The surface this binder covers belongs to a starch synthase from Pseudomonadota, possibly a single domain of it. It offers two β-strands with backbone groups available for hydrogen bonding, helices bearing nonpolar side chains, and loops that mix charged and aromatic residues. All structures and outcomes here are computed, with binding judged from modelled interfaces and never measured.

The target sequence: MGIYLIDAPHLYDRPGSPYHDTNQHAYPDNVLRFALLGWVGSEMASGLDPFWRPDVVHAHDWHAGLTPAYLAARGRPAKSVFTVHNLAYQGMFYSWHMNDIELPWSFYNMHGLEFNGQISFLKAGLYYADHITR

The starting design, an 82-residue minibinder: FRLHRIDDFDEEDEEELAEKMRRIYEESGNGDPSFRFSDEELRELAEFVRRILEDDGDDGRKALEVLPSQFEGFRLIMLYAF

In silico complex, binder last:
Amino acid sequence: MGIYLIDAPHLYDRPGSPYHDTNQHAYPDNVLRFALLGWVGSEMASGLDPFWRPDVVHAHDWHAGLTPAYLAARGRPAKSVFTVHNLAYQGMFYSWHMNDIELPWSFYNMHGLEFNGQISFLKAGLYYADHITR
Amino acid sequence: FRLHRIDDFDEEDEEELAEKMRRIYEESGNGDPSFRFSDEELRELAEFVRRILEDDGDDGRKALEVLPSQFEGFRLIMLYAF
């Protein structure tokens, strides 16, 4: 059993909560902060650590919602499970952030991660995962 | 970014986990000697690990649990079990 820590202080070294600064404002780069989480999770399935590779990648909540989308973009090297803890949080970001998260623009449509003209991390998890749990 | 790996710890021994995380922080590129994980942060991580793995039915498959968690300095965490 073990733990991986993602060391990205330019994204994560913040004094507030995971979602908001100390003034209750969302961090302006949240899209990148949570995309990196999903990207690293996905790259583990493609051998990011040469000494360990998962058979299953289990993404928890909308914050990790891009994980199944990244896996799909890489030919699904592992099975994905997406667990929704709170359906009220959809992880919505403006569409121009597609250039920042390095997913194919073809994923930005109603049969992908697009919802109401925006990127939805929750929808990405629900749509691209092999299995969904609650 | 950098990816740090912590292996071979007893999830019931919070002091062991704390020491391994402290060593990783000191050896990482974030090397501010004034920064340390607080005892509270390490306790929260140990409890978090325990909760996630309590319901892990071991079927011999290697699973990566991708979860949002935050500690100051470098802090989203993925867990793996084998």

Initially, the binder's first strand pairs with target Ile3, Leu5 and Asp7, while its second pairs with target Val56, His58 and His60. Each candidate is made from, and compared with, the parent sequence, meaning the best design so far.

Applied to this binder, p.Gln70Met is predicted to be neutral for binding. The loop glutamine only grazes target Pro18, whereas methionine rests against it. A nonpolar side chain suits a proline ring, but this contact apparently adds little, and the substitution is not kept.

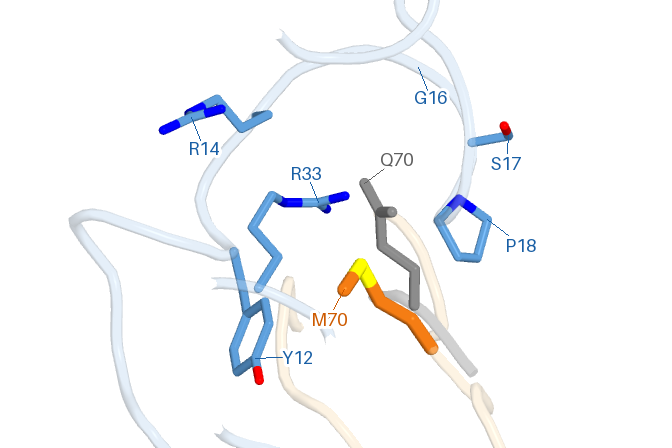
The p.Gln70Met site, with the old side chain in gray, the new in orange, and target residues including Tyr12, Pro18 and Arg33 in blue. The close-ups each come from a single predicted structure, whose polar contacts are dashed; the text goes by what most predictions agree on, which may be fewer bonds.

The predicted effect of p.Leu3Val + p.Arg5Met on binding is negative. In the binder's first strand, Leu3 lies against target Tyr4, Ile6 and Leu48, while Arg5 touches target Tyr4 and forms a salt bridge with Asp49. The candidate cannot be placed reliably. Valine's shorter reach or methionine's lack of charge could be responsible, and both are dropped.

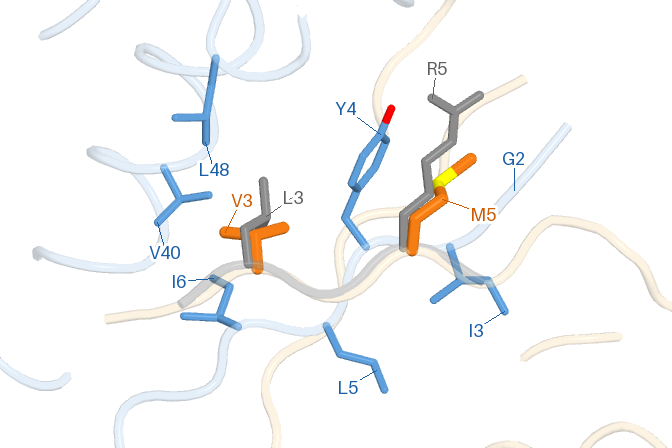
The p.Leu3Val + p.Arg5Met sites, with target Tyr4, Ile6, Val40 and Leu48.

Here is what p.Asn30Ala + p.Leu76Glu does to this binder: it leaves predicted affinity about the same. Alanine gives up the loop asparagine's hydrogen bond to target Asp7 and its contact with Pro9. In another binder loop, Leu76 skims target Leu5 and Ile6, whereas glutamate leans on target Tyr12. Loss and gain may cancel, or both may be minor; the parent sequence stays.

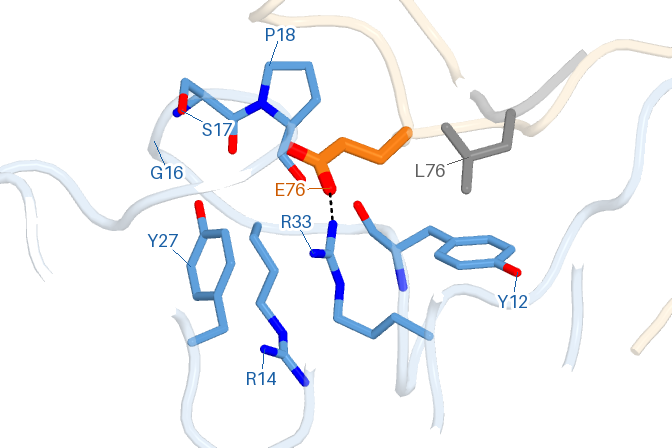
The p.Leu76Glu site near target Tyr12 and Arg14, with the old binder overlaid on the new pose.

Applied to this binder, p.Leu64Thr is predicted to be detrimental to binding. Leu64, in the binder's second strand, nestles among target Gly41, Met44, Trp52 and Pro54 while its backbone pairs with Val56 and His58. No dependable pose emerges for threonine, which is probably too small and polar for this pocket. Leucine stays.

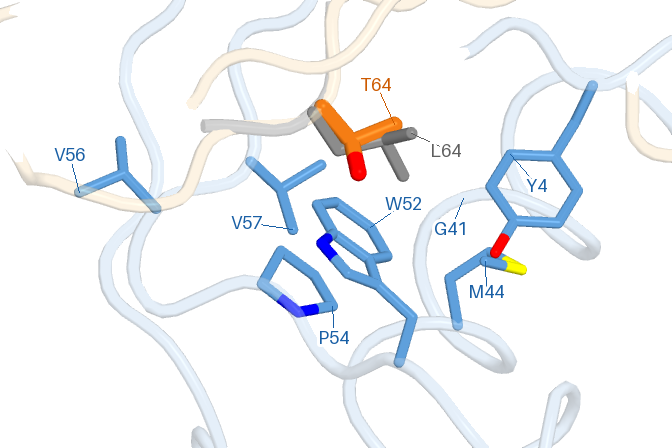
The p.Leu64Thr site, with target Gly41, Met44, Trp52 and Pro54.

The computed effect of p.Leu76Lys on binding is neutral. In place of leucine's glancing contacts, lysine makes a backbone hydrogen bond with target Tyr12 and lies against Asp13. Elsewhere, binder His4 loses its hydrogen bond to target Asp7, perhaps offsetting the gain. The substitution is not carried forward.

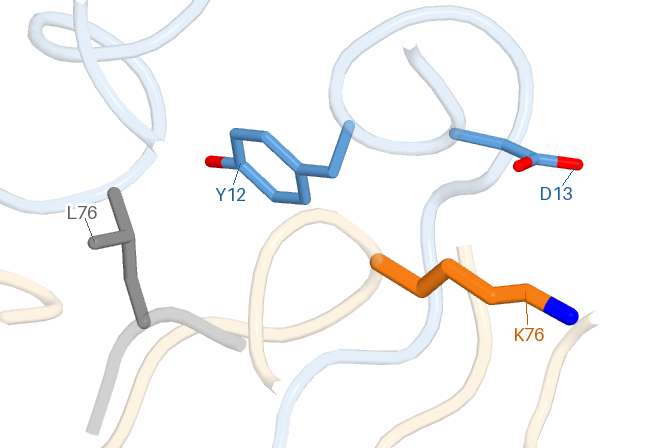
The p.Leu76Lys site beside target Tyr12 and Asp13, with the old binder overlaid on the new pose.

Here is what p.Arg5Tyr + p.Lys62Arg does: it lowers predicted affinity. Binder Lys62, in a loop, rests against target Trp52 and Asp55 and hydrogen-bonds to the backbone of Arg53, Asp55 and Val56. Arginine keeps the charge but changes the shape, while tyrosine cannot reproduce binder Arg5's salt bridge to target Asp49. Without a trustworthy pose the cause remains open, and the pair is discarded.

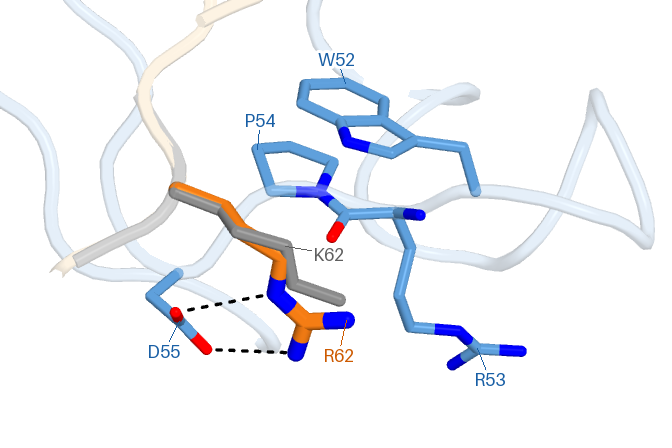
The p.Lys62Arg site, with target Trp52, Arg53, Pro54 and Asp55.

Applied to this binder, p.Pro68Val + p.Ile77Pro is predicted to be strongly beneficial for binding. Both positions lie in loops. Valine keeps the old proline's contact with target His63. Where binder Ile77 only brushes target Tyr4 and Leu5, Pro77 makes a backbone hydrogen bond with target Ile6 and fits against Ile6 and Tyr12. Binder Tyr25 also gains a hydrogen bond to target Asp13. Proline's rigid ring may hold its carbonyl ready for pairing, although neither substitution is tested alone. Both enter the parent sequence.

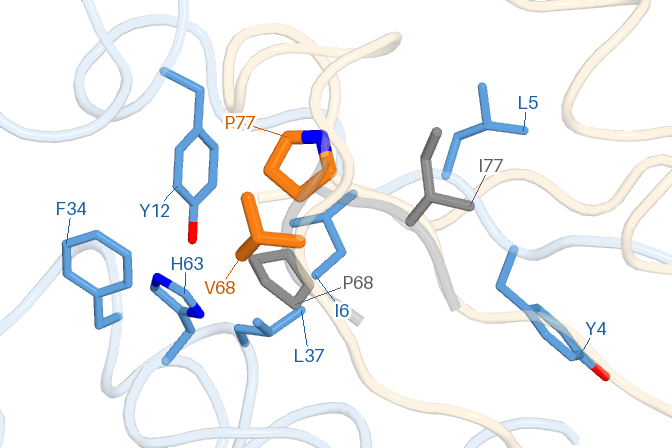
The p.Pro68Val + p.Ile77Pro sites, with target Ile6, Tyr12 and His63.

The predicted effect of p.Leu64Glu on binding is strongly negative. Glutamate touches and hydrogen-bonds to target Trp52 but abandons Gly41, Met44 and Pro54. Its backbone now pairs with target Asp55 and Val56 instead of Val56 and His58. The strand seems to slip to avoid burying a charge, which, like the threonine result, suggests a pocket suited to nonpolar residues. Leucine is retained.

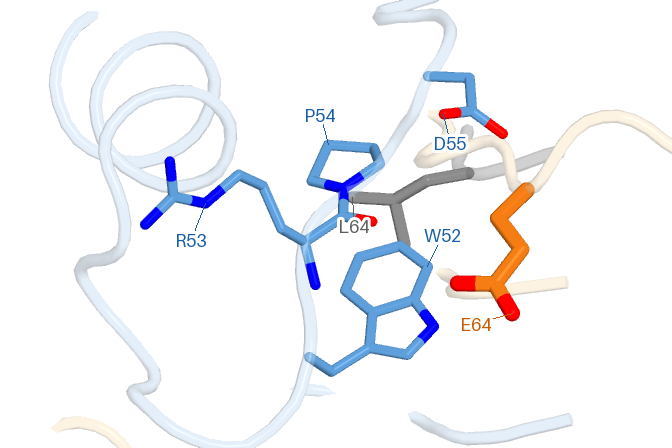
The p.Leu64Glu site near target Trp52 and Asp55, with the old binder overlaid on the new pose.

Here is what p.Leu3Met + p.Val66Thr does: it sharply lowers predicted affinity. Methionine keeps target Tyr4 and Ile6 but trades Leu48 for Val40. In the binder's second strand, threonine retains valine's backbone pairing and contact with target Leu37, loses Ala64, and adds a hydrogen bond to the backbone of His58. That bond may not repay the cost of putting a hydroxyl in nonpolar surroundings, though either substitution could be at fault. Neither is kept.

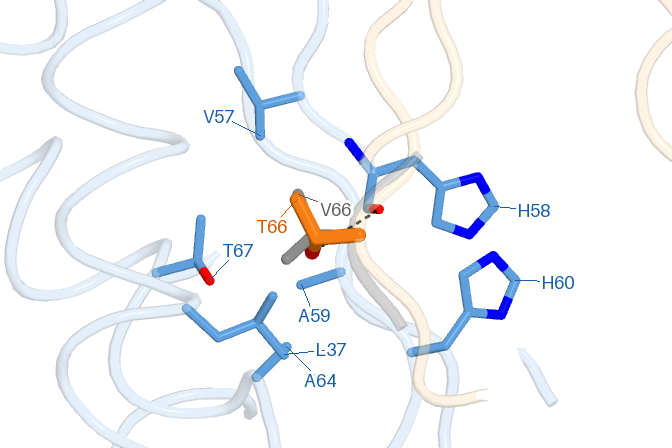
The p.Val66Thr site, with target Leu37, His58, His60 and Ala64.

Applied to this binder, p.Met78Ile is predicted to be beneficial for binding. This third-strand side chain moves its contact from target Leu5 to Ile3, an exchange that does not itself explain the gain. Isoleucine is β-branched and less flexible than methionine, so it may steady the strand. It joins Val68 and Pro77 in the parent sequence.

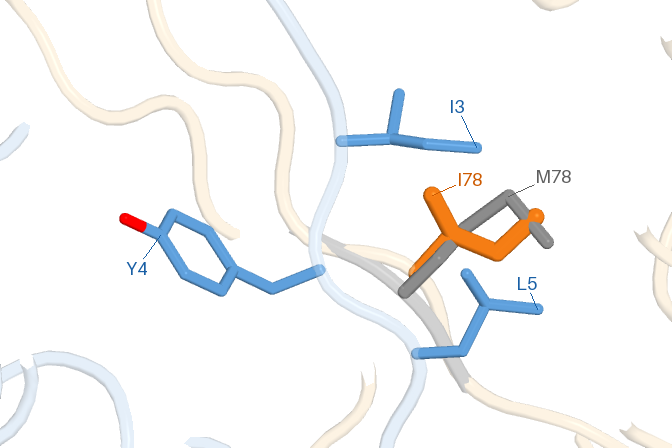
The p.Met78Ile site, with target Ile3, Tyr4 and Leu5.

The modelled effect of p.Phe35Pro on binding is strongly negative. In the parent sequence, this loop phenylalanine spreads across target Asp13, Arg14 and Pro15. Proline makes no lasting contact, and binder Tyr25 loses its hydrogen bond to target Asp13. The broad ring probably helps seat the binder against this target loop, and it stays.

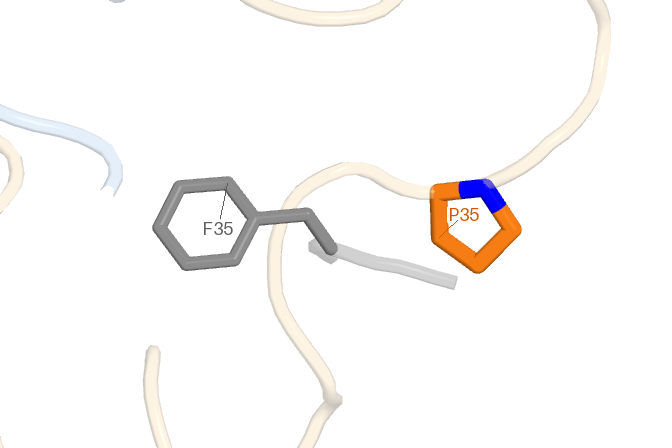
The p.Phe35Pro site, with the old binder overlaid on the new pose and no target residue near enough to draw.

Here is what p.Val66Leu + p.Gln70Trp does: it greatly reduces predicted affinity. Unlike the glutamine, which has no stable partner in the parent sequence, tryptophan reaches target Tyr12, Pro18, Arg33, Phe34, Leu37 and His63. However, binder Leu66 leaves valine's site by target Leu37 and Ala64 and takes over the pocket and backbone partners of binder Leu64. This shift in strand register plausibly costs more than the new contacts supply, and the pair is rejected.

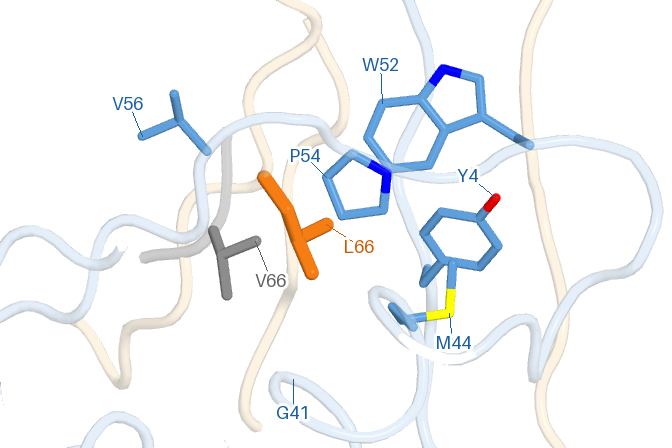
The p.Val66Leu site among target Gly41, Met44, Trp52 and Pro54, with the old binder overlaid on the new pose.

Applied to this binder, p.Arg75Thr + p.Leu79Ile is predicted to be highly detrimental to binding. Binder loop position 75 hardly meets the target with either residue. Leu79, in the binder's third strand, pairs with the backbone of target Tyr4 and presses against Ile6 and Val40, whereas isoleucine manages only faint contacts. Branching nearer the backbone may fit poorly here, although the pair does not isolate that effect. The parent sequence stands.

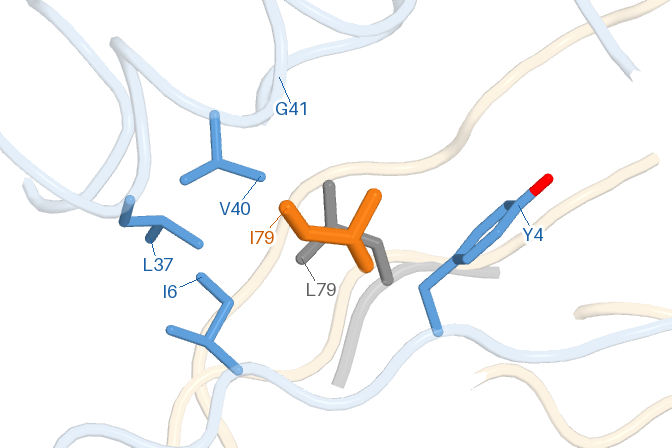
The p.Leu79Ile site, with target Tyr4, Ile6, Leu37 and Val40.

The predicted effect of p.Phe35Ile on binding is strongly negative. Like proline, isoleucine loses the ring's contacts with target Asp13, Arg14 and Pro15, and the hydrogen bond from binder Tyr25 disappears again. Hydrophobicity alone seems insufficient without phenylalanine's reach and flat face, so the substitution is dropped.

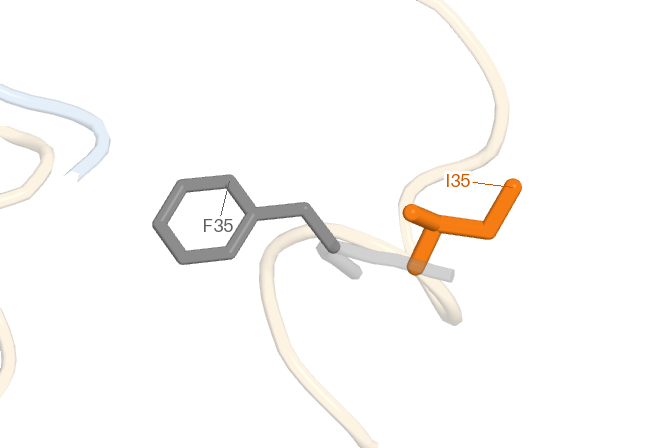
The p.Phe35Ile site, with the old binder overlaid on the new pose and no target residue within drawing range.

Here is what p.His4Tyr + p.Glu65Asp does: it lowers computed affinity steeply. Tyrosine preserves the first strand's pairing with target Leu5 and touches Leu5 and Asp7, but loses histidine's hydrogen bond to Asp7. In the second strand, binder Glu65 hydrogen-bonds to target His58 and His60, while the shorter aspartate reaches only His60. Either polar loss could matter, and neither substitution is kept.

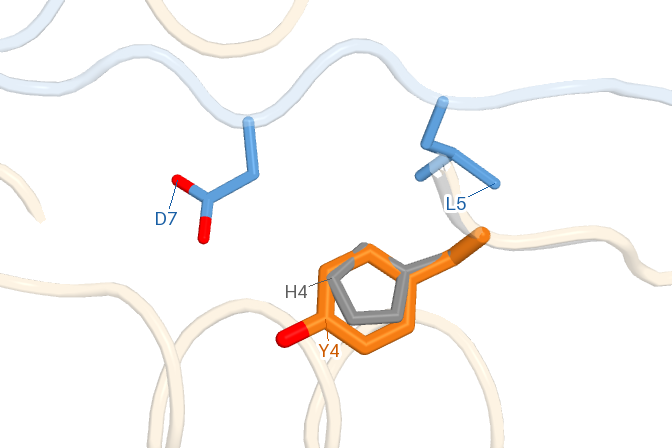
The p.His4Tyr site, with target Leu5 and Asp7.

Applied to this binder, p.Leu3Phe + p.Phe35Tyr is predicted to harm binding severely. Binder Phe3 keeps target Tyr4 and Leu48 but exchanges Ile6 for Met44 and Asp49. Binder Tyr35 holds target Asp13 while losing Arg14 and Pro15. Both larger side chains may sit less snugly, but their effects cannot be separated. The parent sequence is unchanged.

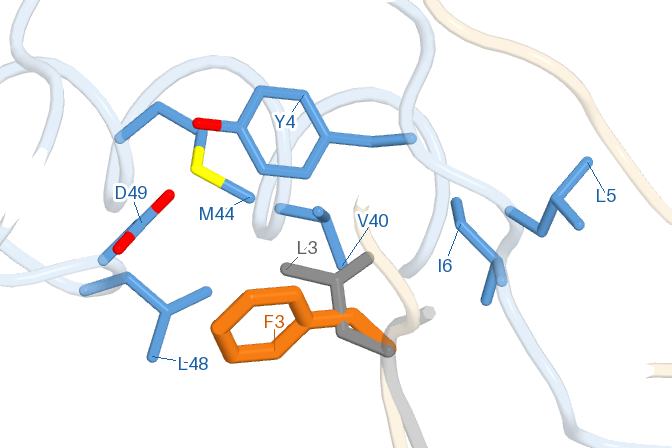
The p.Leu3Phe site, with target Tyr4, Ile6, Met44, Leu48 and Asp49.

The expected effect of p.Val66Leu + p.Leu76Val on binding is strongly negative. This time binder Leu66 stays in register, adding target Gly41 and Thr67 to valine's contacts, and binder position 76 touches target Leu5 before and after. These local contacts do not explain the decline, though the lost hydrogen bond between binder Tyr25 and target Asp13 may contribute. The pair is set aside.

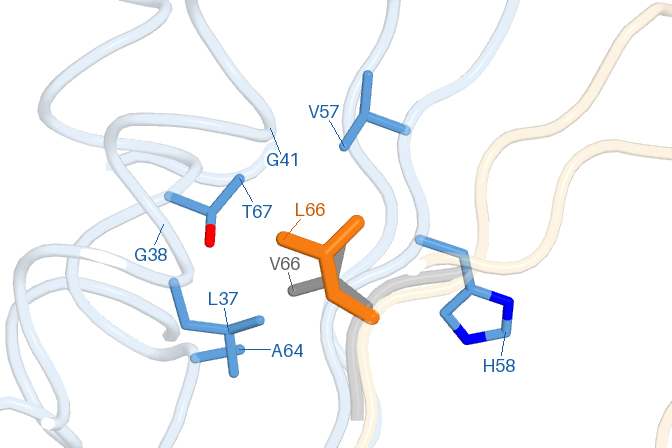
The p.Val66Leu site, with target Leu37, Gly41, Ala64 and Thr67.

Here is what p.His4Met does: it greatly lowers predicted affinity. Methionine maintains backbone pairing with target Leu5 and lies against Leu5 and Asp7, but its side chain cannot donate a hydrogen bond to the aspartate. Binder Leu3 also loses touch with target Ile6. Together with the tyrosine variant, this suggests that a well-placed donor matters here, and histidine stays.

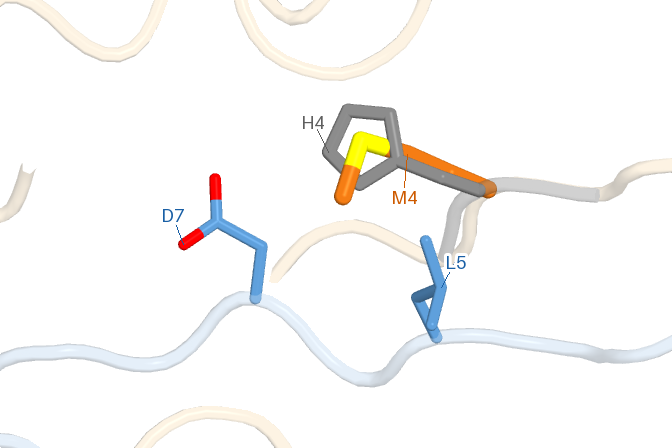
The p.His4Met site, with target Leu5 and Asp7.

Applied to this binder, p.Tyr25Glu + p.Phe74Leu is predicted to be highly detrimental to binding. Tyr25, in the binder's first helix, hydrogen-bonds to target Asp13, while binder loop residue Phe74 sits among target Tyr12, Pro18, Arg33 and Phe34. Neither replacement holds a persistent contact. Glutamate may be repelled by the aspartate, and leucine may be too small to replace the ring. Their shares of the loss are unknown, and both are discarded.

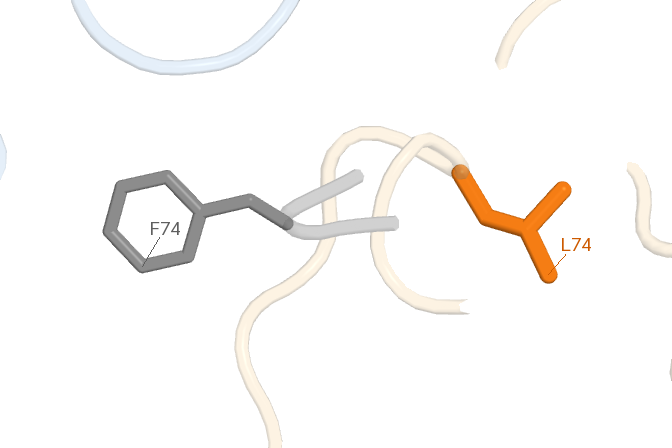
The p.Phe74Leu site, with the old binder overlaid on the new pose and no target residue near enough to draw.

The best design overall carries p.Pro68Val + p.Ile77Pro + p.Met78Ile. It is predicted to bind far better than the starting design, and its interface is modelled with confidence.

Its sequence: FRLHRIDDFDEEDEEELAEKMRRIYEESGNGDPSFRFSDEELRELAEFVRRILEDDGDDGRKALEVLVSQFEGFRLPILYAF

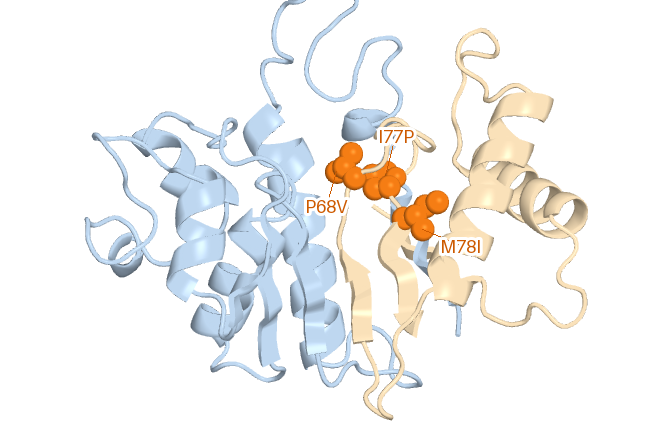
The whole final complex, with the target pale blue, the binder pale orange, and the side chains changed by p.Pro68Val + p.Ile77Pro + p.Met78Ile as orange spheres.

For this target, the predictions favor a binder that pairs in register with both target strands and fills the neighboring hollows with nonpolar side chains of matching size. The clearest case is binder Leu64, against target Met44 and Trp52. Single substitutions also support binder His4 as a donor to target Asp7, binder Phe35 across target Asp13 to Pro15, and binder Ile78 beside target Ile3.

Paired substitutions give less direct support to binder Pro77 together with Val68, to aliphatic Leu3, Val66 and Leu79, and to aromatic Phe74. They likewise favor keeping the polar links from binder Arg5, Tyr25 and Glu65 to target Asp49, Asp13 and the His58 and His60 pair, respectively. The substitutions tested alone at binder positions 70 and 76 make little predicted difference.

The predictions argue against a polar or charged residue at binder position 64, removing the ring at 35, or losing the hydrogen bond at 4. They also discourage adding bulk merely to gain contacts, especially when it displaces a strand or breaks an existing polar link.